A tryptophan on a loop of the target, a bacterial TatD family deoxyribonuclease, marked one end of the binding site, which ran on across loops rich in lysine and arginine. The binder was an 89-residue minibinder.

Target sequence: MTDTHAHLDRLEAPDEALERARDLRAVLTLGTDTASSEAALGFAETWPNVYAGVGLHPTEAEAFSQEVAERLRALAAHPRVRASGETGLDYYWEAATPAAQFRVLEFQLELALAHDLVMVFHVRSKDGSDAAERDLEAWLRQHRPPRFVLHAFGGDLQLAETGLELGGYVSFAGNLTYKKNAHLREAAAALPADRLLVETDSPYLPPVPKRGKRNEPAFVRYTLEALALAHGVGFEAMERTTDANAERLFRW

Starting binder: MEDKEFKSGEFFAEIDEGEDDDEYYVYLQYKENVYSFIVKSKDVDDLAEHVEKYANGDLSDEEMLEYFEDNFDLDEVDFKILKKILYRR

Predicted complex (target, then binder):
């Protein structure tokens, strides 16, 4: 099993959580600013199955500066860094202007190209809107990053179709398991198995039956169970498929 | 009760139906800080009212924390996380 997106620096007891996750093939932990990117690399240096992503999250994009860029470039050179992210567009929180978010996107592409990293995209629109998804879709067609994933996929099939056409991957988080999210399970069933990943987004989005707890990497099994069921395959077959997909994408 | 969301600035709350008809999942967030728990159907309307008042600014951080202390069994970890959410730190 592979957890392709976590925030280990936000867990209350990350070392205990990683001990419970010792049988996972890999855990990717993402930075969202310079401090959390440094912390992500610290976990990757300590735990043999942990890898890091370095980035400035779209909600933090107004903090972008030459100092931030220089620090993230330095971190991105480390061999345990496999992702340029978490990056993308967030129009839900309105924490940063679209212009600031696009400047950071271009910088994160620079890191990805310089160090052969996977871009890890966050995308979120306001309720009843798809504006962030349409803007990311246009950006992907224009810039064509060679390796990327749509993290915690929200169900916009037009974005997924464009992503797959351009060689991207789609990752499902614990909200795949939620009673109200039949549309995510339908999307998962419609997408090709060789482009699917699973993640926790720890400590967020705990899957059923762990709702009511803070999420952790070991809980990725429950999201994987839901993905296997949506595809009509056995757990072990989906585990092998998603592990192979993650190994191919992240080269670990 | 139907599934509900409450949002005010960077504060977010969600109440979803549980797997059992007698239970609801509750999710509170402020930035990176999250607190999740289960509430019984007999208590969910009162909780939803307090969350709505808090999100609208009609309850103080202290009043909302007192509501949690009076109605839920908090440990030190729960209290620390909930305080970060309510006091927005």
């Amino acid at each position: 099993m592979t957890d392709t997106h976590a925030h280990l620096d936000r867990l209350e007891a990350p070392d205990e959580a990683l001990e419970r996750a010792r049988d996972l093939r890999a855990v990717l932990t993402l930075g969202t600013d310079t401090a959390s990117s440094e912390a992500a690399l610290g976990f990757a240096e300590t735990w043999p199955n942990v890898y890091a992503g370095v980035g400035l999250h779209p909600t933090e994009a107004e903090a972008f500066s030459q100092e931030v860029a220089e620090r993230l470039r330095a971190l991105a050179a480390h061999p345990r860094v496999r992702a340029s992210g978490e990056t993308g567009l967030d129009y839900y929180w309105e924490a940063a202007t679209p212009a600031a978010q696009f400047r950071v996107l271009e910088f994160q592409l620079e890191l990805a190209l310089a160090h052969d990293l996977v871009m890890v995209f966050h995308v979120r629109s306001k309720d009843g809107s798809d504006a962030a998804e349409r803007d990311l879709e246009a950006w992907l067609r224009q810039h064509r990053p060679p390796r990327f994933v749509l993290h915690a996929f929200g169900g916009d099939l037009q974005l997924a179709e464009t992503g797959l056409e351009l060689g991207g991957y789609v990752s499902f988080a614990g909200n795949l398991t939620y009673k109200k999210n039949a549309h995510l399970r339908e999307a998962a069933a419609a997408l090709p198995a060789d482009r699917l990943l699973v993640e926790t987004d720890s400590p967020y989005l705990p899957p059923v039956p762990k709702r009511g707890k803070r999420n952790e990497p070991a809980f990725v099994r429950y999201t994987l169970e839901a993905l296997a069921l949506a595809h009509g395959v056995g757990f072990e077959a989906m585990e092998r498929t998603t592990d192979a997909n993650a190994e191919r994408l992240f080269r670990w | 009760m139907e599934d509900k969301e409450f949002k005010s600035g960077e504060f977010f709350a969600e109440i979803d139906e549980g797997e059992d008809d007698d239970e609801y999942y509750v999710y509170l967030q402020y930035k990176e800080n999250v607190y999740s728990f289960i509430v019984k159907s007999k208590d969910v309307d009162d909780l939803a009212e307090h969350v709505e008042k808090y999100a609208n600014g009609d309850l103080s951080d202290e009043e909302m924390l007192e509501y949690f202390e009076d109605n839920f069994d908090l440990d030190e970890v729960d209290f620390k996380i909930l305080k970060k959410i309510l006091y927005r730190r």

Every structure and outcome here was computed, so these are predictions of binding rather than measurements.

At the start, the binder's Lys7 and Phe12 lay against that tryptophan, Trp93. Its Glu14, Asp16 and Glu17 formed salt bridges with the target's Lys179, Lys180 and Arg211, while its fourth strand ran past target residues Gly212 to Arg214.

The first trial put alanine in place of the binder's Glu10 and phenylalanine in place of Gly18, and computed binding fell sharply. These loop residues had only grazed the target's Trp93 and Lys179, respectively, yet the variant could not be placed with confidence. Losing a flexible glycine may have strained its loop, but the two mutations were not separated.

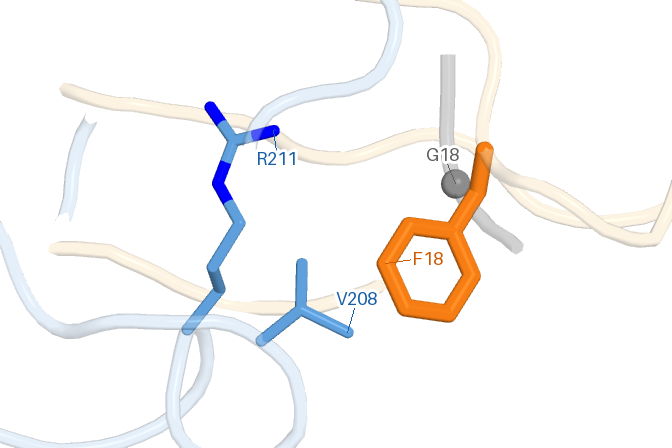
Phenylalanine in place of Gly18 near the target's Val208 and Arg211, with the old side chain gray, the new one orange and target residues blue. The close-ups each come from a single predicted structure, whose polar contacts are dashed; the discussion ignores those that don't recur across predictions.

Tyrosine in place of the binder's Glu32, with asparagine in place of Ser36, raised computed binding and gave a new running best. The tyrosine kept this loop position's packing against the target's Arg10 and its backbone hydrogen bond to Tyr204, and added a hydrogen bond to Glu60. Asn36 extended its strand's contact from the target's Gly212 to Lys213, and the binder's Ile38 settled against Gly212. Either mutation could have supplied the gain.

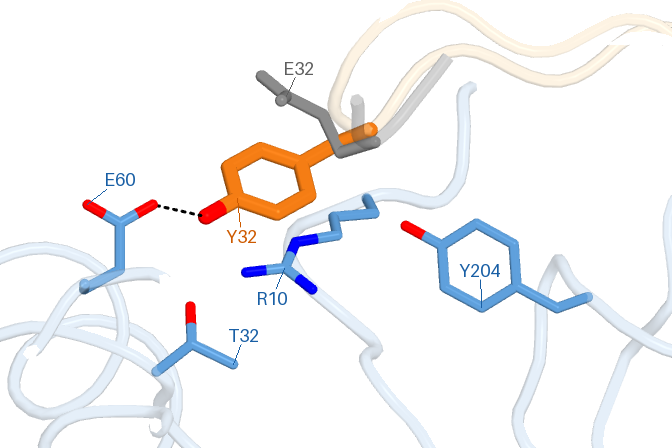
Tyrosine in place of Glu32, with the target's Arg10, Thr32, Glu60 and Tyr204.

Methionine in place of the binder's Glu10 was expected to help, and it was carried forward. Where the glutamate had skimmed the target's Trp93, methionine packed against it. A flexible, nonpolar side chain probably suited the indole ring better than a carboxylate did.

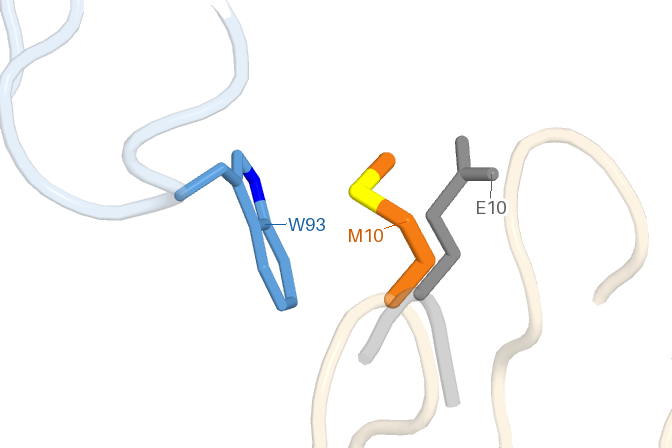
Methionine in place of Glu10 beside the target's Trp93.

With tryptophan in place of Phe12, on the binder's second strand, computed binding went down. The phenylalanine had by then been touching both Tyr92 and Trp93 of the target, and the larger ring kept only Trp93. The binder's Glu5 gained a hydrogen bond to Tyr92, but its Asp78 lost a salt bridge to Arg214. Perhaps the extra bulk shifted the binder's seating.

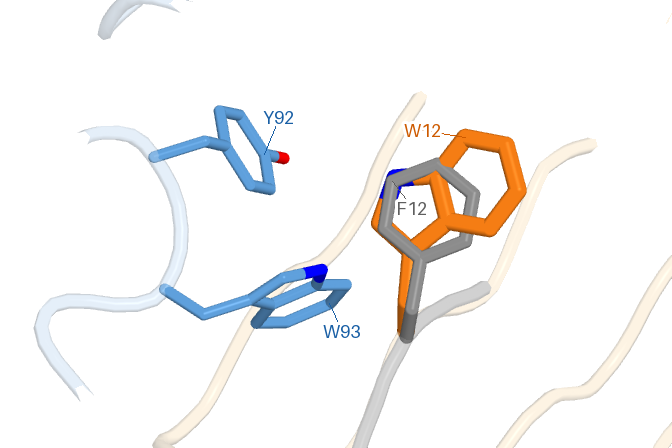
Tryptophan in place of Phe12, with the target's Tyr92 and Trp93.

Computed binding rose with methionine in place of Phe37, on the binder's fourth strand, and this became the running best. The contacts did not explain why. Both side chains only brushed the target's Gly212, and salt bridges were lost from the binder's Glu17 to Lys179 and from its Asp78 to Arg214.

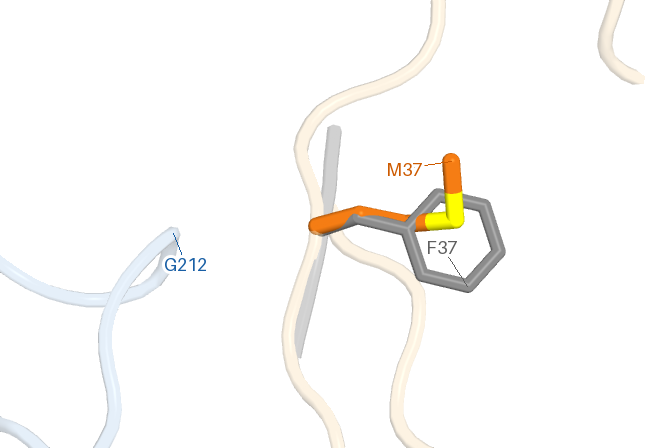
Methionine in place of Phe37 near the target's Gly212.

Glutamine in place of the binder's Tyr25, together with phenylalanine in place of Ile38, was expected to hurt badly. Gln25 still lay against the target's Arg211 and added a hydrogen bond to its backbone, Phe38 reached Arg211 as well as Gly212, and the binder's Glu19 gained a salt bridge to Arg211. However, the binder's Gly18 lost a backbone hydrogen bond to Lys179, and its Asn36 left Lys213. The new contacts may have been a poor exchange for a flat tyrosine ring against the arginine.

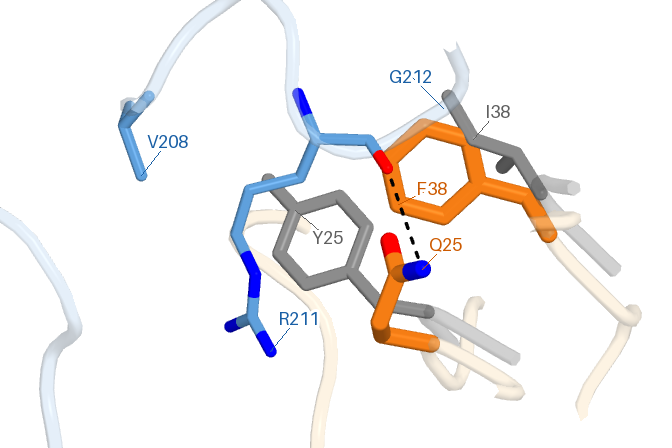
Glutamine in place of Tyr25 and phenylalanine in place of Ile38, with the target's Val208, Arg211 and Gly212.

The next trial paired valine in place of the binder's Lys7 with aspartate in place of Tyr32, and computed binding dropped. The long lysine had lain along the target's Tyr92 and Trp93 and hydrogen-bonded to the Tyr92 backbone, whereas valine hardly reached Tyr92. Asp32 made a salt bridge with the target's Arg10 but gave up the bond to Glu60, whose charge it shared. Either loss could have outweighed the new ion pair.

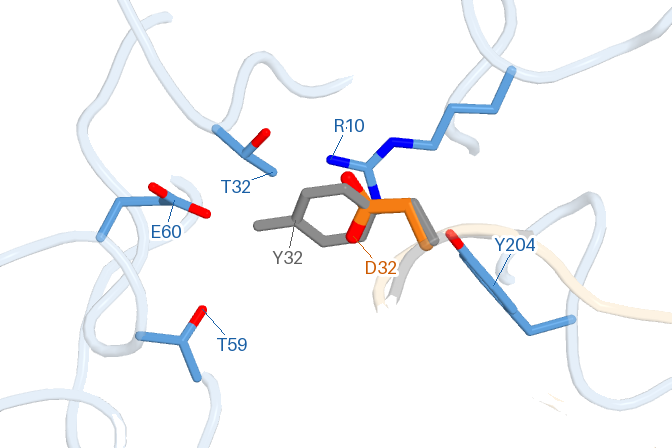
Aspartate in place of Tyr32, with the target's Arg10, Thr59, Glu60 and Tyr204.

Arginine in place of Lys84, on the binder's third helix, left computed binding about level. A glancing contact with the target's Glu12 became a salt bridge, which may have added little because the binder's Lys80 already paired with that acid. The running best kept its lysine.

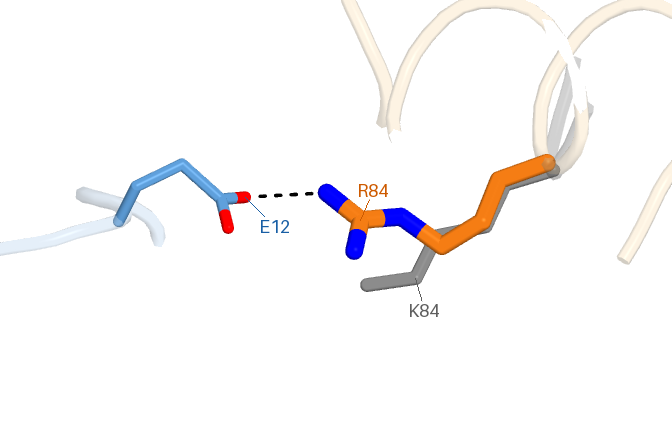
Arginine in place of Lys84 beside the target's Glu12.

Computed binding went down steeply with serine in place of both Tyr25 and Ile38 of the binder. Ser25 still met the target's Arg211, but Ser38 scarcely reached Gly212. These small polar side chains presumably covered too little of the target's loop, though which mattered more was unresolved.

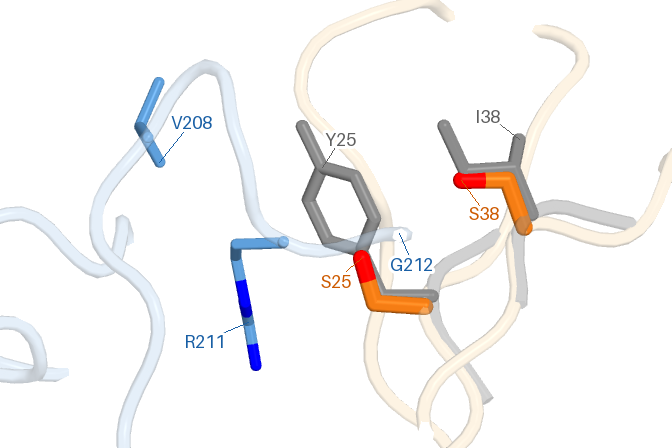
Serine in place of Tyr25 and Ile38, with the target's Val208, Arg211 and Gly212.

Leucine in place of the binder's Phe12, combined with arginine in place of Lys80, sent computed binding up, and both joined the running best. Leucine kept the packing against the target's Trp93, and arginine kept the salt bridge to Glu12. The binder's Glu14 lost its salt bridge to Lys180, and its Val34 drew away from Arg214, so the contacts offered no clear explanation. A preference for modest size at position 12 would fit the earlier tryptophan result, but the arginine could equally have been responsible.

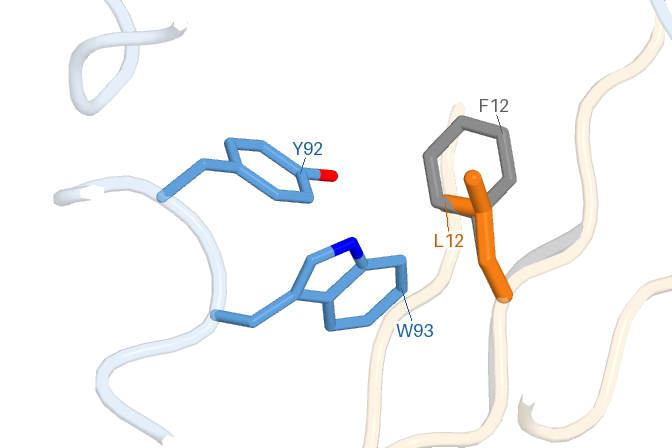
Leucine in place of Phe12, with the target's Tyr92 and Trp93.

Tyrosine in place of the binder's Asp16, with glutamate in place of Asp78, was expected to hurt. From the second strand, Asp16 had formed salt bridges with both Lys180 and Arg211 of the target, while the tyrosine merely rested against Lys180. Glu78 lost the aspartate's faint touch on Arg214, although the binder's Val34 gained a backbone hydrogen bond there. Removing an acid from between two positive charges seemed the likelier cause.

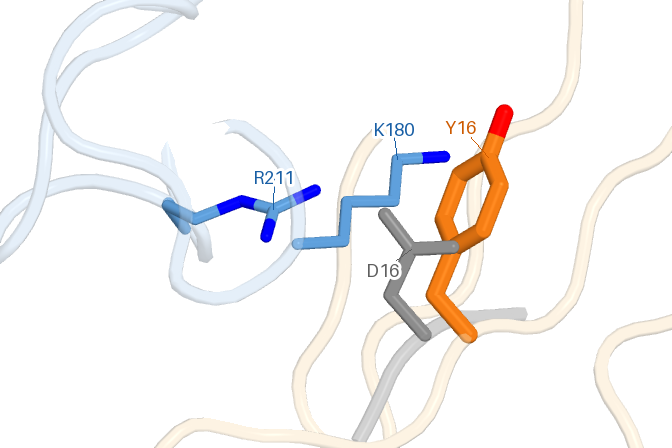
Tyrosine in place of Asp16, with the target's Lys180 and Arg211.

Arginine in place of Lys7, on the binder's first strand, made no appreciable difference to computed binding and was not kept. It reproduced the lysine's packing against the target's Tyr92 and Trp93 and its hydrogen bond to the Tyr92 backbone, suggesting that either long, basic side chain could serve.

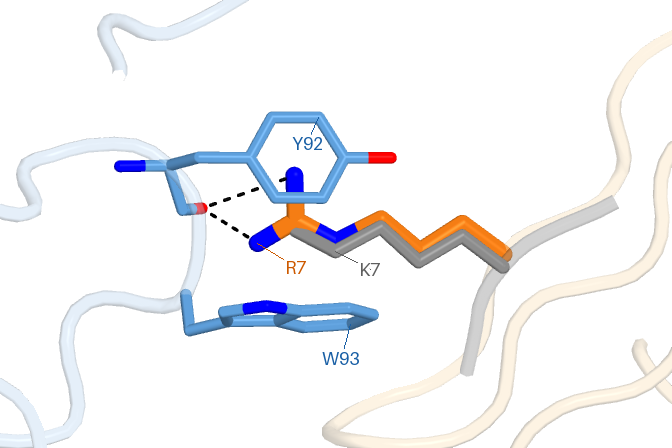
Arginine in place of Lys7, with the target's Tyr92 and Trp93.

With methionine in place of the binder's Gln29 and glycine in place of Tyr32, computed binding plunged. The variant had no reliable docked position, so its contacts could not be read. Gln29 had only skirted the target's Trp93 and Tyr204, while Tyr32 had engaged Arg10, Glu60 and Tyr204, making the glycine the stronger suspect.

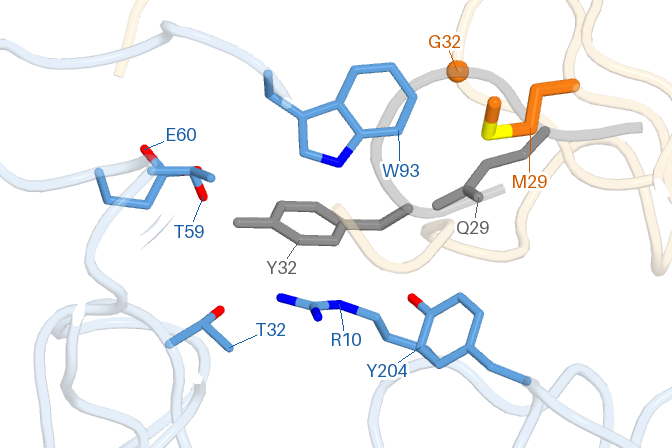
Glycine in place of Tyr32 and methionine in place of Gln29, laid onto the earlier design's pose, with the target's Arg10, Glu60, Trp93 and Tyr204.

Methionine in place of the binder's Gly9 was expected to hurt severely. The glycine had been just within reach of the target's Trp93, and the methionine found no lasting contact. So small a change in contacts hardly explained the fall. The loop carrying Met10 may have needed a backbone shape that glycine adopts most easily.

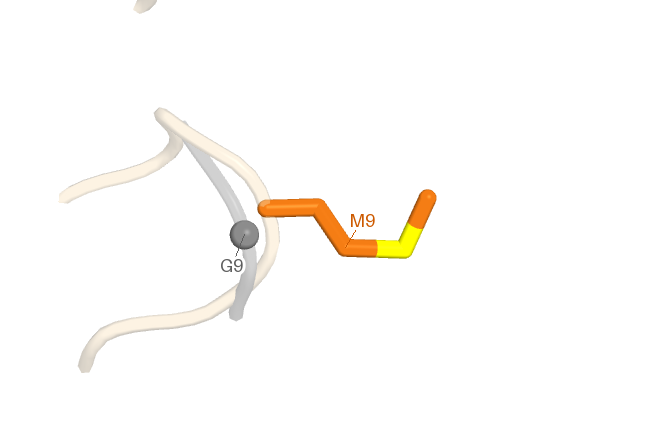
Methionine in place of Gly9, with no target residue close enough to be drawn.

Alanine in place of the binder's Tyr25, with glutamate in place of Asn36, lowered computed binding. Alanine nearly lost touch with the target's Arg211. Glu36 formed a salt bridge with that arginine and a hydrogen bond to the Gly212 backbone, but left Lys213. The binder's Ile38 also met Arg211, while its Asp16 lost its salt bridge there, so one acid seemed simply to have replaced another.

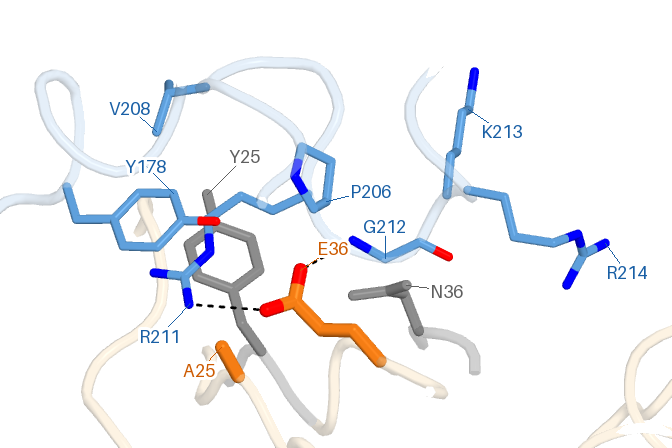
Glutamate in place of Asn36 and alanine in place of Tyr25, with the target's Val208, Arg211, Gly212 and Lys213.

The best design overall carried Met10, Leu12, Tyr32, Asn36, Met37 and Arg80. Its computed binding was far above that of the start, and its interface was predicted with confidence.

Final binder: MEDKEFKSGMFLAEIDEGEDDDEYYVYLQYKYNVYNMIVKSKDVDDLAEHVEKYANGDLSDEEMLEYFEDNFDLDEVDFRILKKILYRR

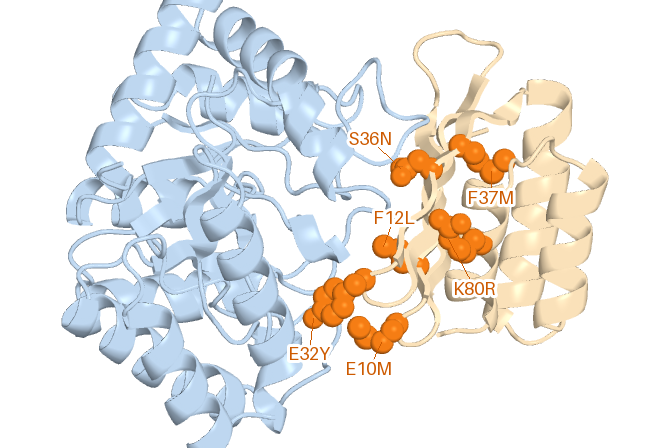
The final complex, with the target pale blue, the binder pale orange and the side chains that differ from the start as orange spheres.

Taken together, the predictions favored covering the target's Tyr92 and Trp93 with a long, basic side chain at binder position 7 and medium-sized nonpolar ones at 10 and 12. Around the target's Lys180, Arg211 and Gly212, they favored an acid at binder position 16, tyrosine at 25, asparagine at 36 and isoleucine at 38, with methionine at 37 for reasons unclear. Binder Tyr32 spanned the target's Arg10, Glu60 and Tyr204, Val34 lay against Pro203 and Tyr204, and a basic residue at 80 paired with Glu12. Several of these preferences rested on paired mutations and were correspondingly less certain.

The predictions argued against replacing the binder's Gly9, and possibly Gly18, against tryptophan at 12, and against shortening residues 7, 25, 32 or 38. Every variant lacking Tyr25 lost computed binding, though each carried another mutation, and an added salt bridge never made up for the contacts surrendered alongside it.